The target was an archaeal bacteriocin-protection protein of the YdeI/OmpD-associated family.

Target sequence: MDKRVSKALQFTTRKAWRRWLERNHASKKEVLLILYKREPKTGTFSNLDAIEEALCFGWIDGWFRPLDSERKVQRYTPRRKGSSWSDYNIARAWKLLGEKKMTPAGRAKLPADALSVWKEHRPTVLEVIPQNRAIRFAEERIDYLSKVARPALTP

Starting minibinder sequence: MSLEEAKKKIDELIDAALAKADEGDIEAFFKLVFEAMYTYADATGSEDWKPPPPGMEEVAKTPEEVAKIVRKMLLGR

The predicted pose of the binder on its target:
């Protein structure tokens, strides 16, 4: 067994993972999490839950490896200074900002233009997304904004 | 499952992921992309570390661009 895997942690709840981040995000350089490869059927801690909490503290998922038939070991690290963000992670960050879950550490890692869009278009983001598509607010809105709001928002 | 059977399933999973992206379901898109990666890992028996899918990290990409990259990474095309 890879000796790094023997140091991996497993959390049973999203709150437990968030608490680890609260205590450790500024001082640690990595953590290895034991997670299920495929989402469990019942309201357990999912891979997307783990990604979202990491984002709140300026951390990101990295490399992973299989542990057994059902589980993997997932590396999480602080996001590098000045790193580029995918549209999908920006959309998640906007969702988390709206839910008031982003910490100052997470906000400090957001690209300045993404934060500016959030601040300037908070009310108008709701106006450009069709009412019947209110589910997945941040992810749908970033795609819709890319297609619709760019001509309307730029000079 | 044989490697050839896994590759066929991976193609099907990537096509299903794109269909979910067309519906606006980006969470399902990524879940299906991860399933393709697990299918590959299971079929090859690899215990080596794997990178996360492109588009989850530092570079903004469309679902179509992510799917193309994942196909090349897992299937060589």
């Amino acid at each position: 067994m890879d000796k790094r895997v023997s140091k991996a942690l497993q959390f049973t709840t999203r709150k437990a993972w968030r608490r680890w981040l609260e205590r450790n995000h500024a001082s640690k350089k990595e953590v290895l999490l034991i997670l299920y490869k495929r989402e469990p059927k019942t309201g357990t801690f999912s891979n997307l839950d783990a990604i979202e909490e990491a984002l709140c503290f300026g951390w990101i998922d990295g490399w992973f490896r299989p542990l057994d038939s059902e589980r993997k070991v997932q590396r999480y690290t602080p996001r590098r200074k000045g790193s580029s963000w995918s549209d999908y992670n920006i959309a998640r960050a906007w969702k988390l900002l709206g839910e008031k879950k982003m910490t100052p550490a997470g906000r400090a890692k957001l690209p300045a233009d993404a934060l500016s869009v959030w601040k300037e278009h908070r009310p108008t983001v709701l106006e450009v997304i069709p009412q019947n598509r209110a589910i997945r607010f941040a992810e749908e809105r970033i795609d819709y904004l890319s297609k619709v709001a760019r001509p309307a928002l730029t000079p | 499952m044989s490697l050839e059977e896994a590759k066929k399933k991976i193609d099907e999973l990537i096509d299903a992921a794109l269909a979910k992206a067309d519906e606006g379901d980006i969470e399902a898109f990524f879940k299906l992309v991860f399933e393709a990666m697990y299918t590959y890992a299971d079929a090859t028996g690899s215990e080596d570390w794997k990178p996360p899918p492109p588009g989850m990290e530092e570079v903004a990409k469309t679902p179509e661009e992510v799917a193309k990259i994942v196909r090349k990474m897992l299937l060589g095309r």

All structures and binding outcomes described here were predicted by computation, not measured in an assay.

Predicted binding after E47→D remained comparable to that of the starting design, which stayed the reference, the best design so far. In a binder loop, E47 had packed against target R65, forming a salt bridge and a backbone hydrogen bond with it. The shorter aspartate did the same, suggesting that this flexible arginine could accommodate either length of acid.

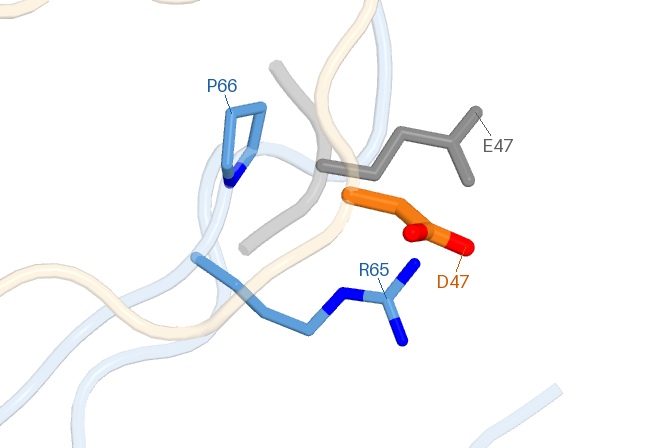
Binder E47→D is shown near target R65 and P66, with the old side chain gray, the new one orange and target residues blue. Only one of the repeated predictions is pictured each time, with dashes for its possible hydrogen bonds; the text counts only contacts that most of the models share.

The D42→S/E47→K/P51→E/E58→D variant was predicted to bind worse, and no reliable placement on the target emerged. In the reference, D42 of helix 2 paired with target K37 and R38, while loop residue P51 rested on target W63 and E58 on target S83 and S84. Removing one acid and reversing the charge facing target R65 plausibly suited this basic surface poorly, although no replacement could be blamed individually.

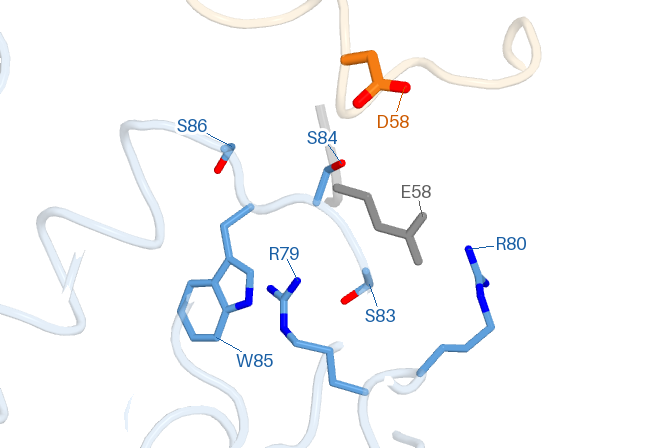
E58→D is overlaid on the earlier pose near target R79, R80, S83 and S84.

Relative to the reference, D25→I seemed to disfavor complex formation, leaving the modelled pose uncertain. Loop residue D25 had only grazed target R136, so its contacts did not explain the loss. A branched, hydrophobic side chain may have fitted the binder's own turn less well than aspartate.

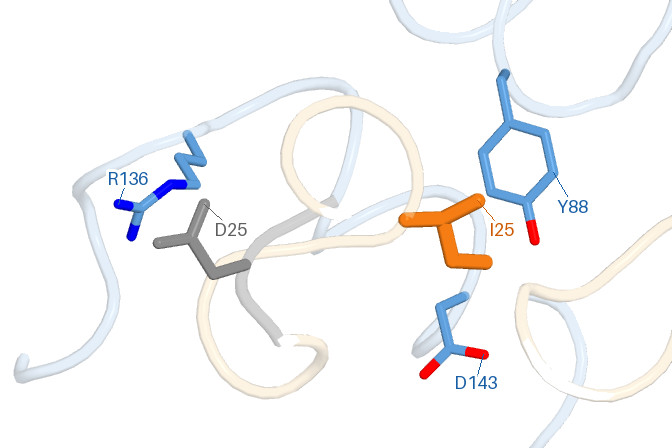
D25→I is overlaid on the earlier pose with target Y88, R136 and D143.

Predicted binding deteriorated after D48→Y, again without a dependable pose. This loop aspartate had made only marginal contact with target F64, R65 and P66. Its charge or small size may have helped the loop settle there, but the contacts offered no firm explanation.

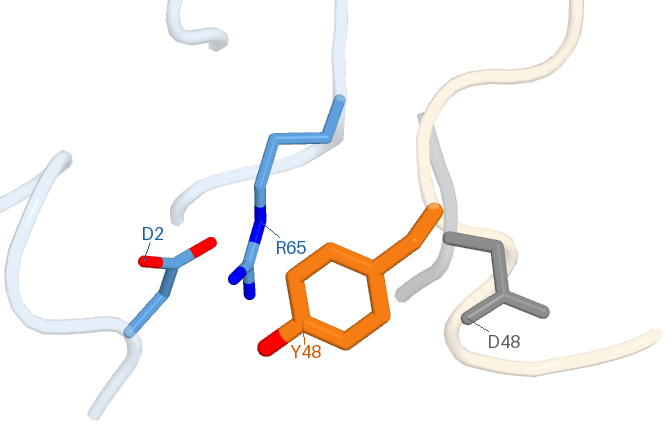
D48→Y is overlaid on the earlier pose near target D2 and R65.

The K50→Y variant was predicted to bind far better and became the reference. Loop residue K50 had packed on target F64 and formed a backbone-to-backbone hydrogen bond with that strand residue. Tyrosine kept both interactions and also reached target P66. The pose shifted, and binder F30 left target Y88. An aromatic ring presumably suited the nonpolar F64 and P66 surface better than lysine did, and the replacement also removed a positive charge from a binder facing many basic residues.

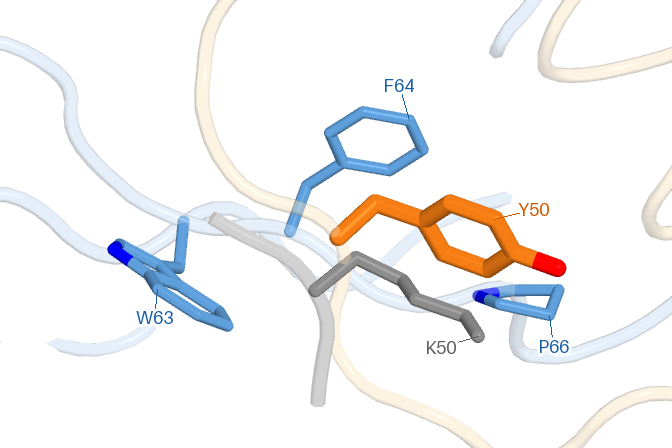
K50→Y is shown beside target W63, F64 and P66.

Relative to this new reference, P54→G seemed to favor the modelled complex strongly, and it too was carried forward. P54, in helix 3, had no persistent target contact, whereas the glycine backbone hydrogen-bonded to target N89, a partner that binder M56 gave up. In the shifted pose, binder E27 packed on target L48, P52 on target D61, and F30 on target Y88 in place of I26. Exchanging a rigid proline for glycine probably let this segment adopt a better-fitting shape.

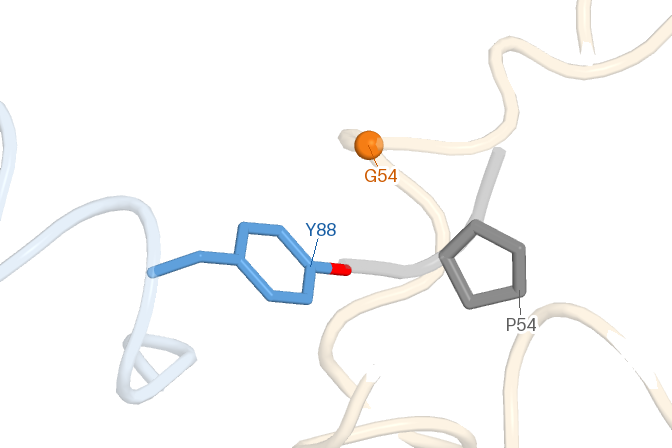
P54→G is shown near target Y88, with the old binder overlaid on the new pose.

Computed binding deteriorated sharply after F30→Y/K31→N/F34→W/A60→M. On helix 2, the enlarged rings at 30 and 34 still met target Y88 and F64, respectively, and position 31 remained peripheral. Loop residue A60, however, had made a backbone hydrogen bond to target Y88, while methionine merely brushed target S86 and D87. The pose moved, binder G54 lost its bond to target N89, and E57 left target W85. The added bulk may have displaced the binder.

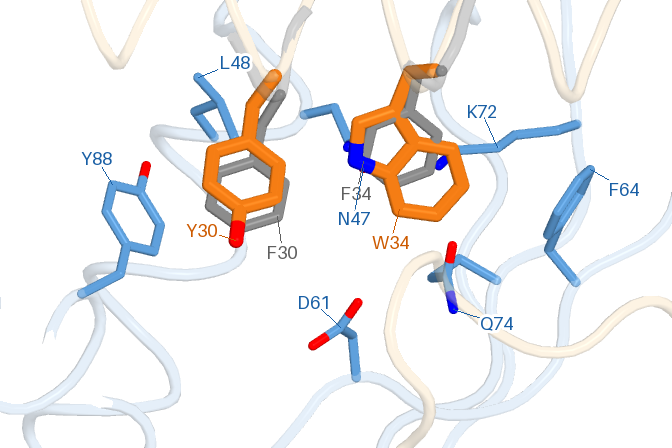
F34→W and F30→Y are shown with target L48, F64, K72 and Y88.

The I26→Y/F34→A/E47→L/E57→D variant was expected to bind much worse. Y26 gained packing on target Y88, and position 47 stayed only loosely in touch with target R65, but A34 no longer reached target F64. In helix 3, E57 had paired with target R79, packed along target S84, W85 and S86, and hydrogen-bonded to target S86 and N89. Aspartate kept the salt bridge and touched target I60 but lost the rest. Shortening either residue 34 or residue 57 could have accounted for the decline.

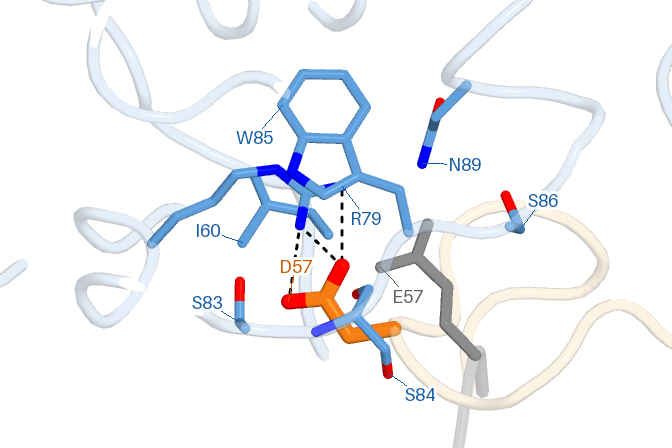
E57→D is shown among target I60, R79, W85, S86 and N89.

G24→Y/W49→F/E58→Q/K61→N, all in loops, seemed to disfavor the modelled complex strongly. W49 had spread across target L32, W63, F64, R65 and V73, whereas phenylalanine engaged only F64. N61 lost the hydrogen bonds that K61 had made to target S84 and the backbone of target D87. Y24 picked up target R136, and position 58 remained marginal. The smaller ring at 49 was a likely contributor, though it was not tested alone.

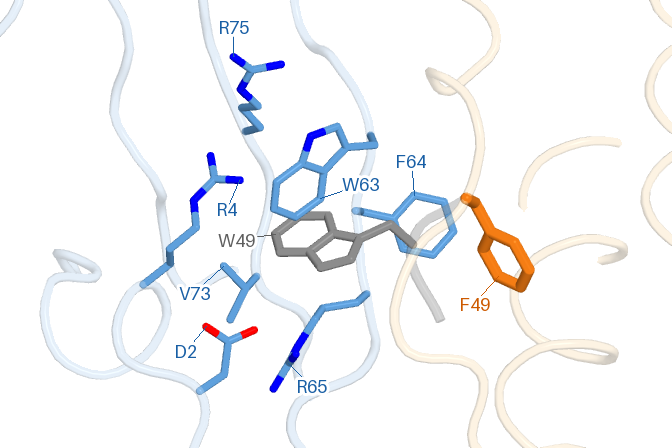
W49→F is shown against target W63, F64, R65 and V73.

Predicted binding deteriorated after E58→H. The loop glutamate had only skimmed target R80 and S84, and histidine made no lasting contact. Elsewhere, binder K61 lost its backbone bond to target D87, and V66 left target Y88. Even a loosely placed negative charge near target R80 may therefore have helped hold this part of the binder in position.

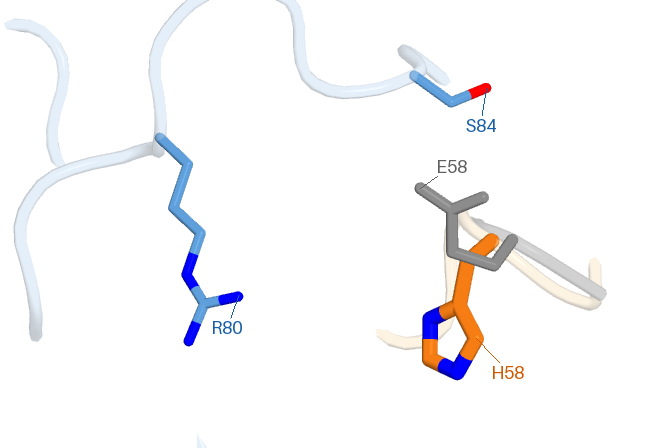
E58→H is shown near target R80 and S84.

The F30→E/F34→M/M37→Y/P52→V variant was predicted to bind better and became the reference. On helix 2, position 30 traded packing on target Y88 for a salt bridge with target R92, taking over that pairing from binder E27, while M34 and Y37 both kept contact with target F64. Loop residue V52 packed on target D61, G62 and F64 and added a backbone-to-backbone hydrogen bond with G62. Unlike proline, valine has an amide hydrogen to donate, which may have helped it pair with the target strand.

The pose also shifted, bringing binder I26 and P53 against target Y88 and restoring the salt bridge from E47 to target R65. The contacts of Y50 with target P66 and of G54 with target N89 disappeared, so neither seemed indispensable. The gain could be credited only to the replacements as a group.

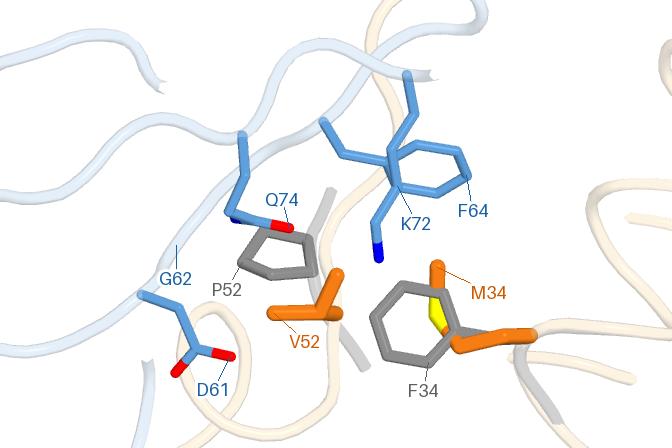
P52→V and F34→M are shown with target D61, G62, F64 and K72, the old binder overlaid on the new pose.

Relative to the reference, E47→Q seemed to leave predicted complex formation essentially unaffected, and glutamate was retained. The salt bridge to target R65 became a hydrogen bond. Together with the earlier aspartate variant, this suggested that a polar partner for the arginine sufficed, with or without a charge.

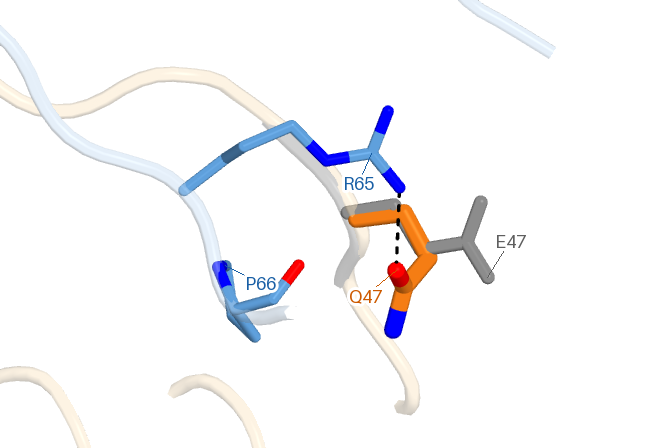
E47→Q is shown beside target R65 and P66.

Computed binding deteriorated greatly after G24→M/M34→W/E57→L/E58→D. M24 found target F137, and W34 touched target K72 as well as F64. Leucine could not reproduce the polar interactions of E57 and packed on target Y88 instead. D58 left target R80, which E58 had paired with, and took over the site at target R79, W85, S86 and N89. The pose shifted, and binder V52 lost its backbone bond to target G62. That site evidently attracted an acid, but supplying one from the next position may have pulled the loop out of register.

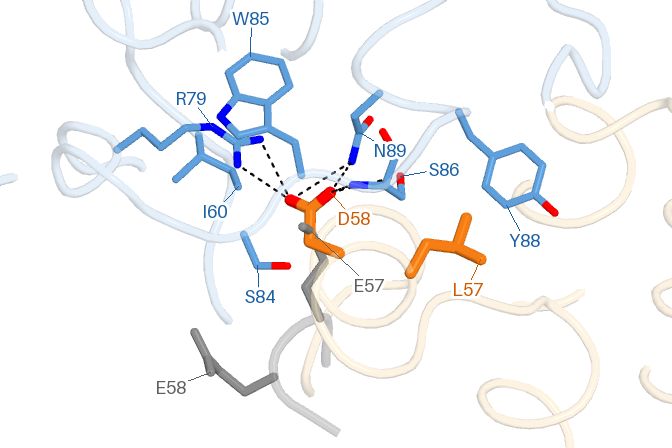
E58→D and E57→L are shown with target R79, W85, S86, Y88 and N89, the old binder overlaid on the new pose.

The M34→N/E47→S/Y50→L/E58→G variant was computed to bind worse, in a shifted pose. S47 still hydrogen-bonded to target R65, and L50 preserved both the packing and the backbone bond with target F64. Polar N34, however, lost target F64 and only grazed target K72, while G58 gave up the salt bridge to target R80. Reduced nonpolar cover of F64 and the missing acid were both plausible causes.

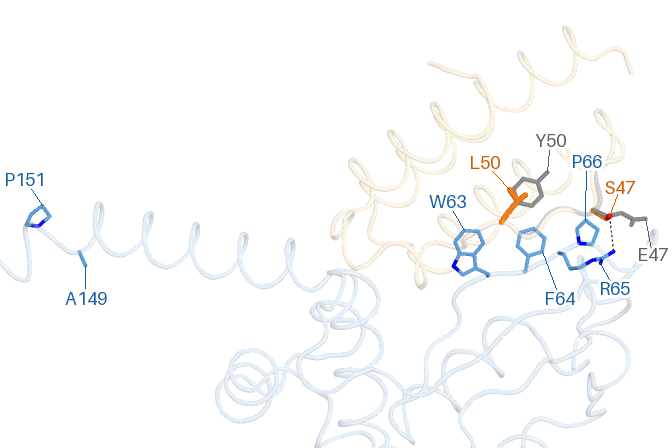
Y50→L and E47→S are shown with target W63, F64, R65 and P66.

K61→R seemed to leave the modelled complex about as favorable as before and was not adopted. Arginine kept this loop position's backbone-to-backbone hydrogen bond with target D87, an interaction that needs no particular side-chain group. It also brought its positive charge close to target R133, without an evident net penalty.

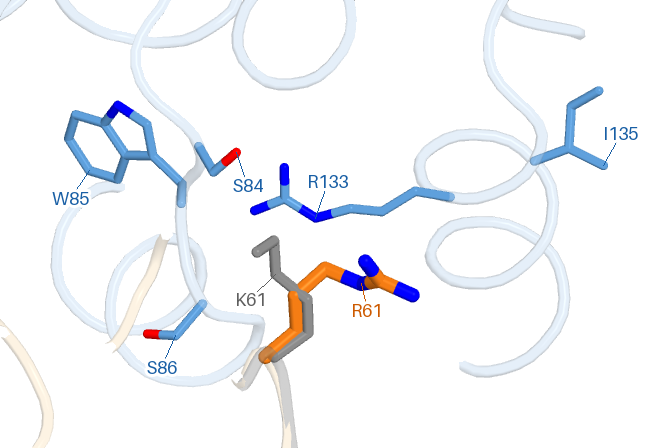
K61→R is shown near target S84, W85, S86 and R133.

Predicted binding deteriorated markedly after Y37→F/Y40→W/P51→D/A60→W. On helix 2, F37 still packed on target F64, and position 40 stayed clear of the target. D51 added a hydrogen bond to target W63, and W60 reached target S86. Yet the pose shifted, costing binder V52 its backbone bond to target G62 and E47 its salt bridge to target R65. The new contacts apparently did not compensate for a disturbed fit along the strand.

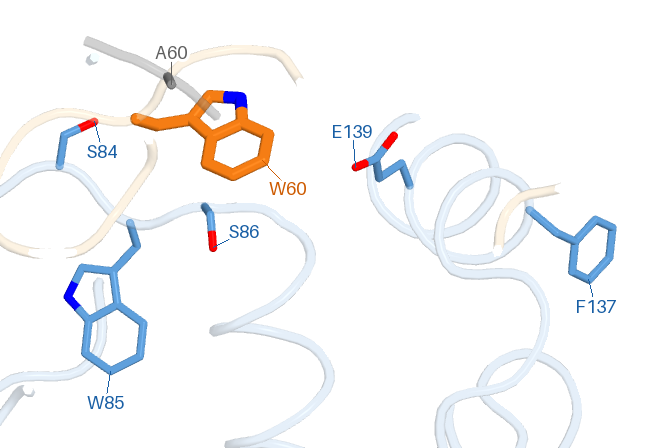
A60→W is shown near target S84, W85, S86 and F137.

The D11→E variant was predicted to bind about as well as the reference, which was kept. Neither acid at this helix 1 position contacted the target steadily, and little effect would be expected from so conservative a replacement away from the interface.

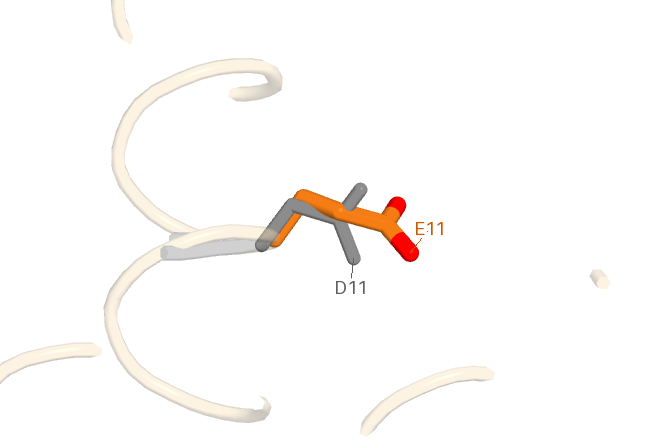
D11→E is shown with no target residue close enough to be drawn.

Y38→A/Y40→L/W49→V/K61→L seemed to disfavor complex formation severely, and no trustworthy pose was predicted. Y38 of helix 2 had packed on target K37, F64 and K72 and hydrogen-bonded to K72. W49 had covered its broad patch around target W63 and hydrogen-bonded to target D2. Position 40 had no steady contact, and K61 had engaged the target through its backbone. Truncating both large aromatic residues most likely removed the center of the interface, although their separate contributions were unresolved.

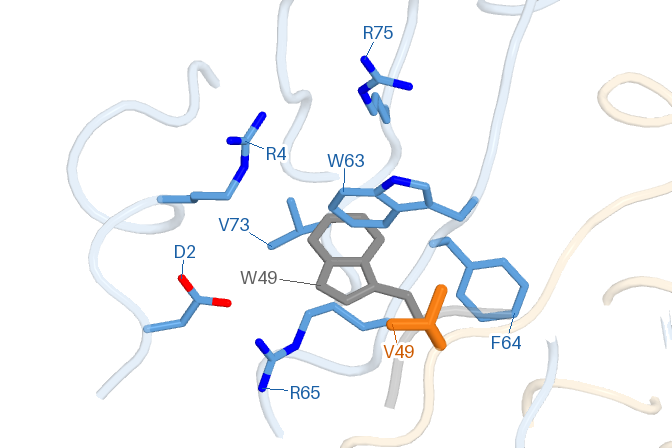
W49→V is shown with target D2, W63, F64, R65 and V73.

Computed binding deteriorated sharply after M73→E. Neither residue at this helix 4 position held a target contact, yet the pose shifted. Binder P53 left target Y88, and E57 lost target R79 and W85 as E58 moved against target R79 and R80. The effect was presumably indirect, perhaps because a charge disrupted nonpolar packing within the binder.

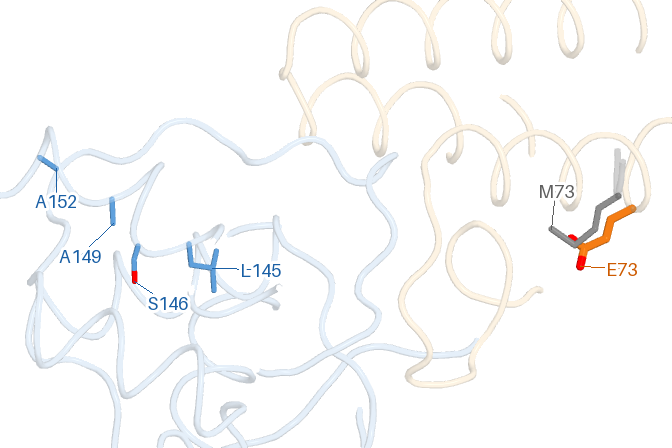
M73→E is shown with target L145, S146, A149 and A152.

The best design overall carried F30→E/F34→M/M37→Y/K50→Y/P52→V/P54→G. It was predicted to bind far better than the starting design, through a confidently modelled interface.

Final sequence: MSLEEAKKKIDELIDAALAKADEGDIEAFEKLVMEAYYTYADATGSEDWYPVPGGMEEVAKTPEEVAKIVRKMLLGR

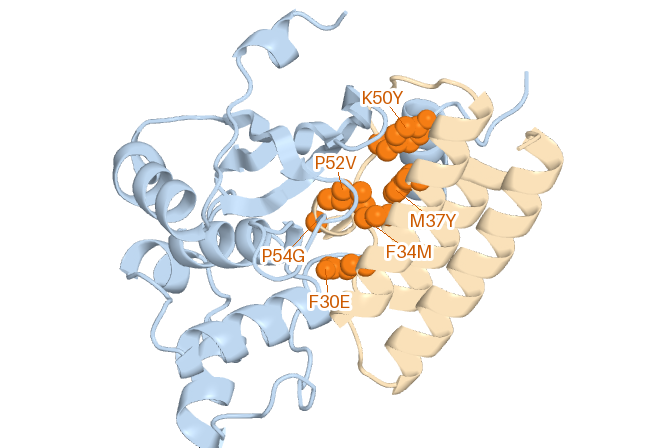
The whole final complex is shown with the target pale blue, the binder pale orange and side chains that differ from the start as orange spheres.

The predictions favored a binder that surrounded target F64 with sizable nonpolar or aromatic side chains, here M34, Y37, Y38 and Y50, and laid W49 across the neighboring strand surface. They also favored a loop whose backbone paired with target F64 and G62 through positions 50 and 52, with glycine rather than proline at 54. Binder I26, P53 and P63 covered target Y88. Around these contacts, the preferred design placed glutamates at 30, 35, 57 and 58 against target R92, R38, R79 and R80, respectively, with E57 also reaching target S86 and N89. Position 47 tolerated an acid or an amide, and position 61 either lysine or arginine.

The predictions argued against isoleucine at 25, tyrosine at 48, histidine at 58 and glutamate at 73, each unfavorable on its own despite little direct contact with the target. Less certainly, because these replacements came only in combinations, they discouraged shrinking Y38 or W49, replacing E57, adding bulk at 60, or putting tryptophan or a small residue at 34.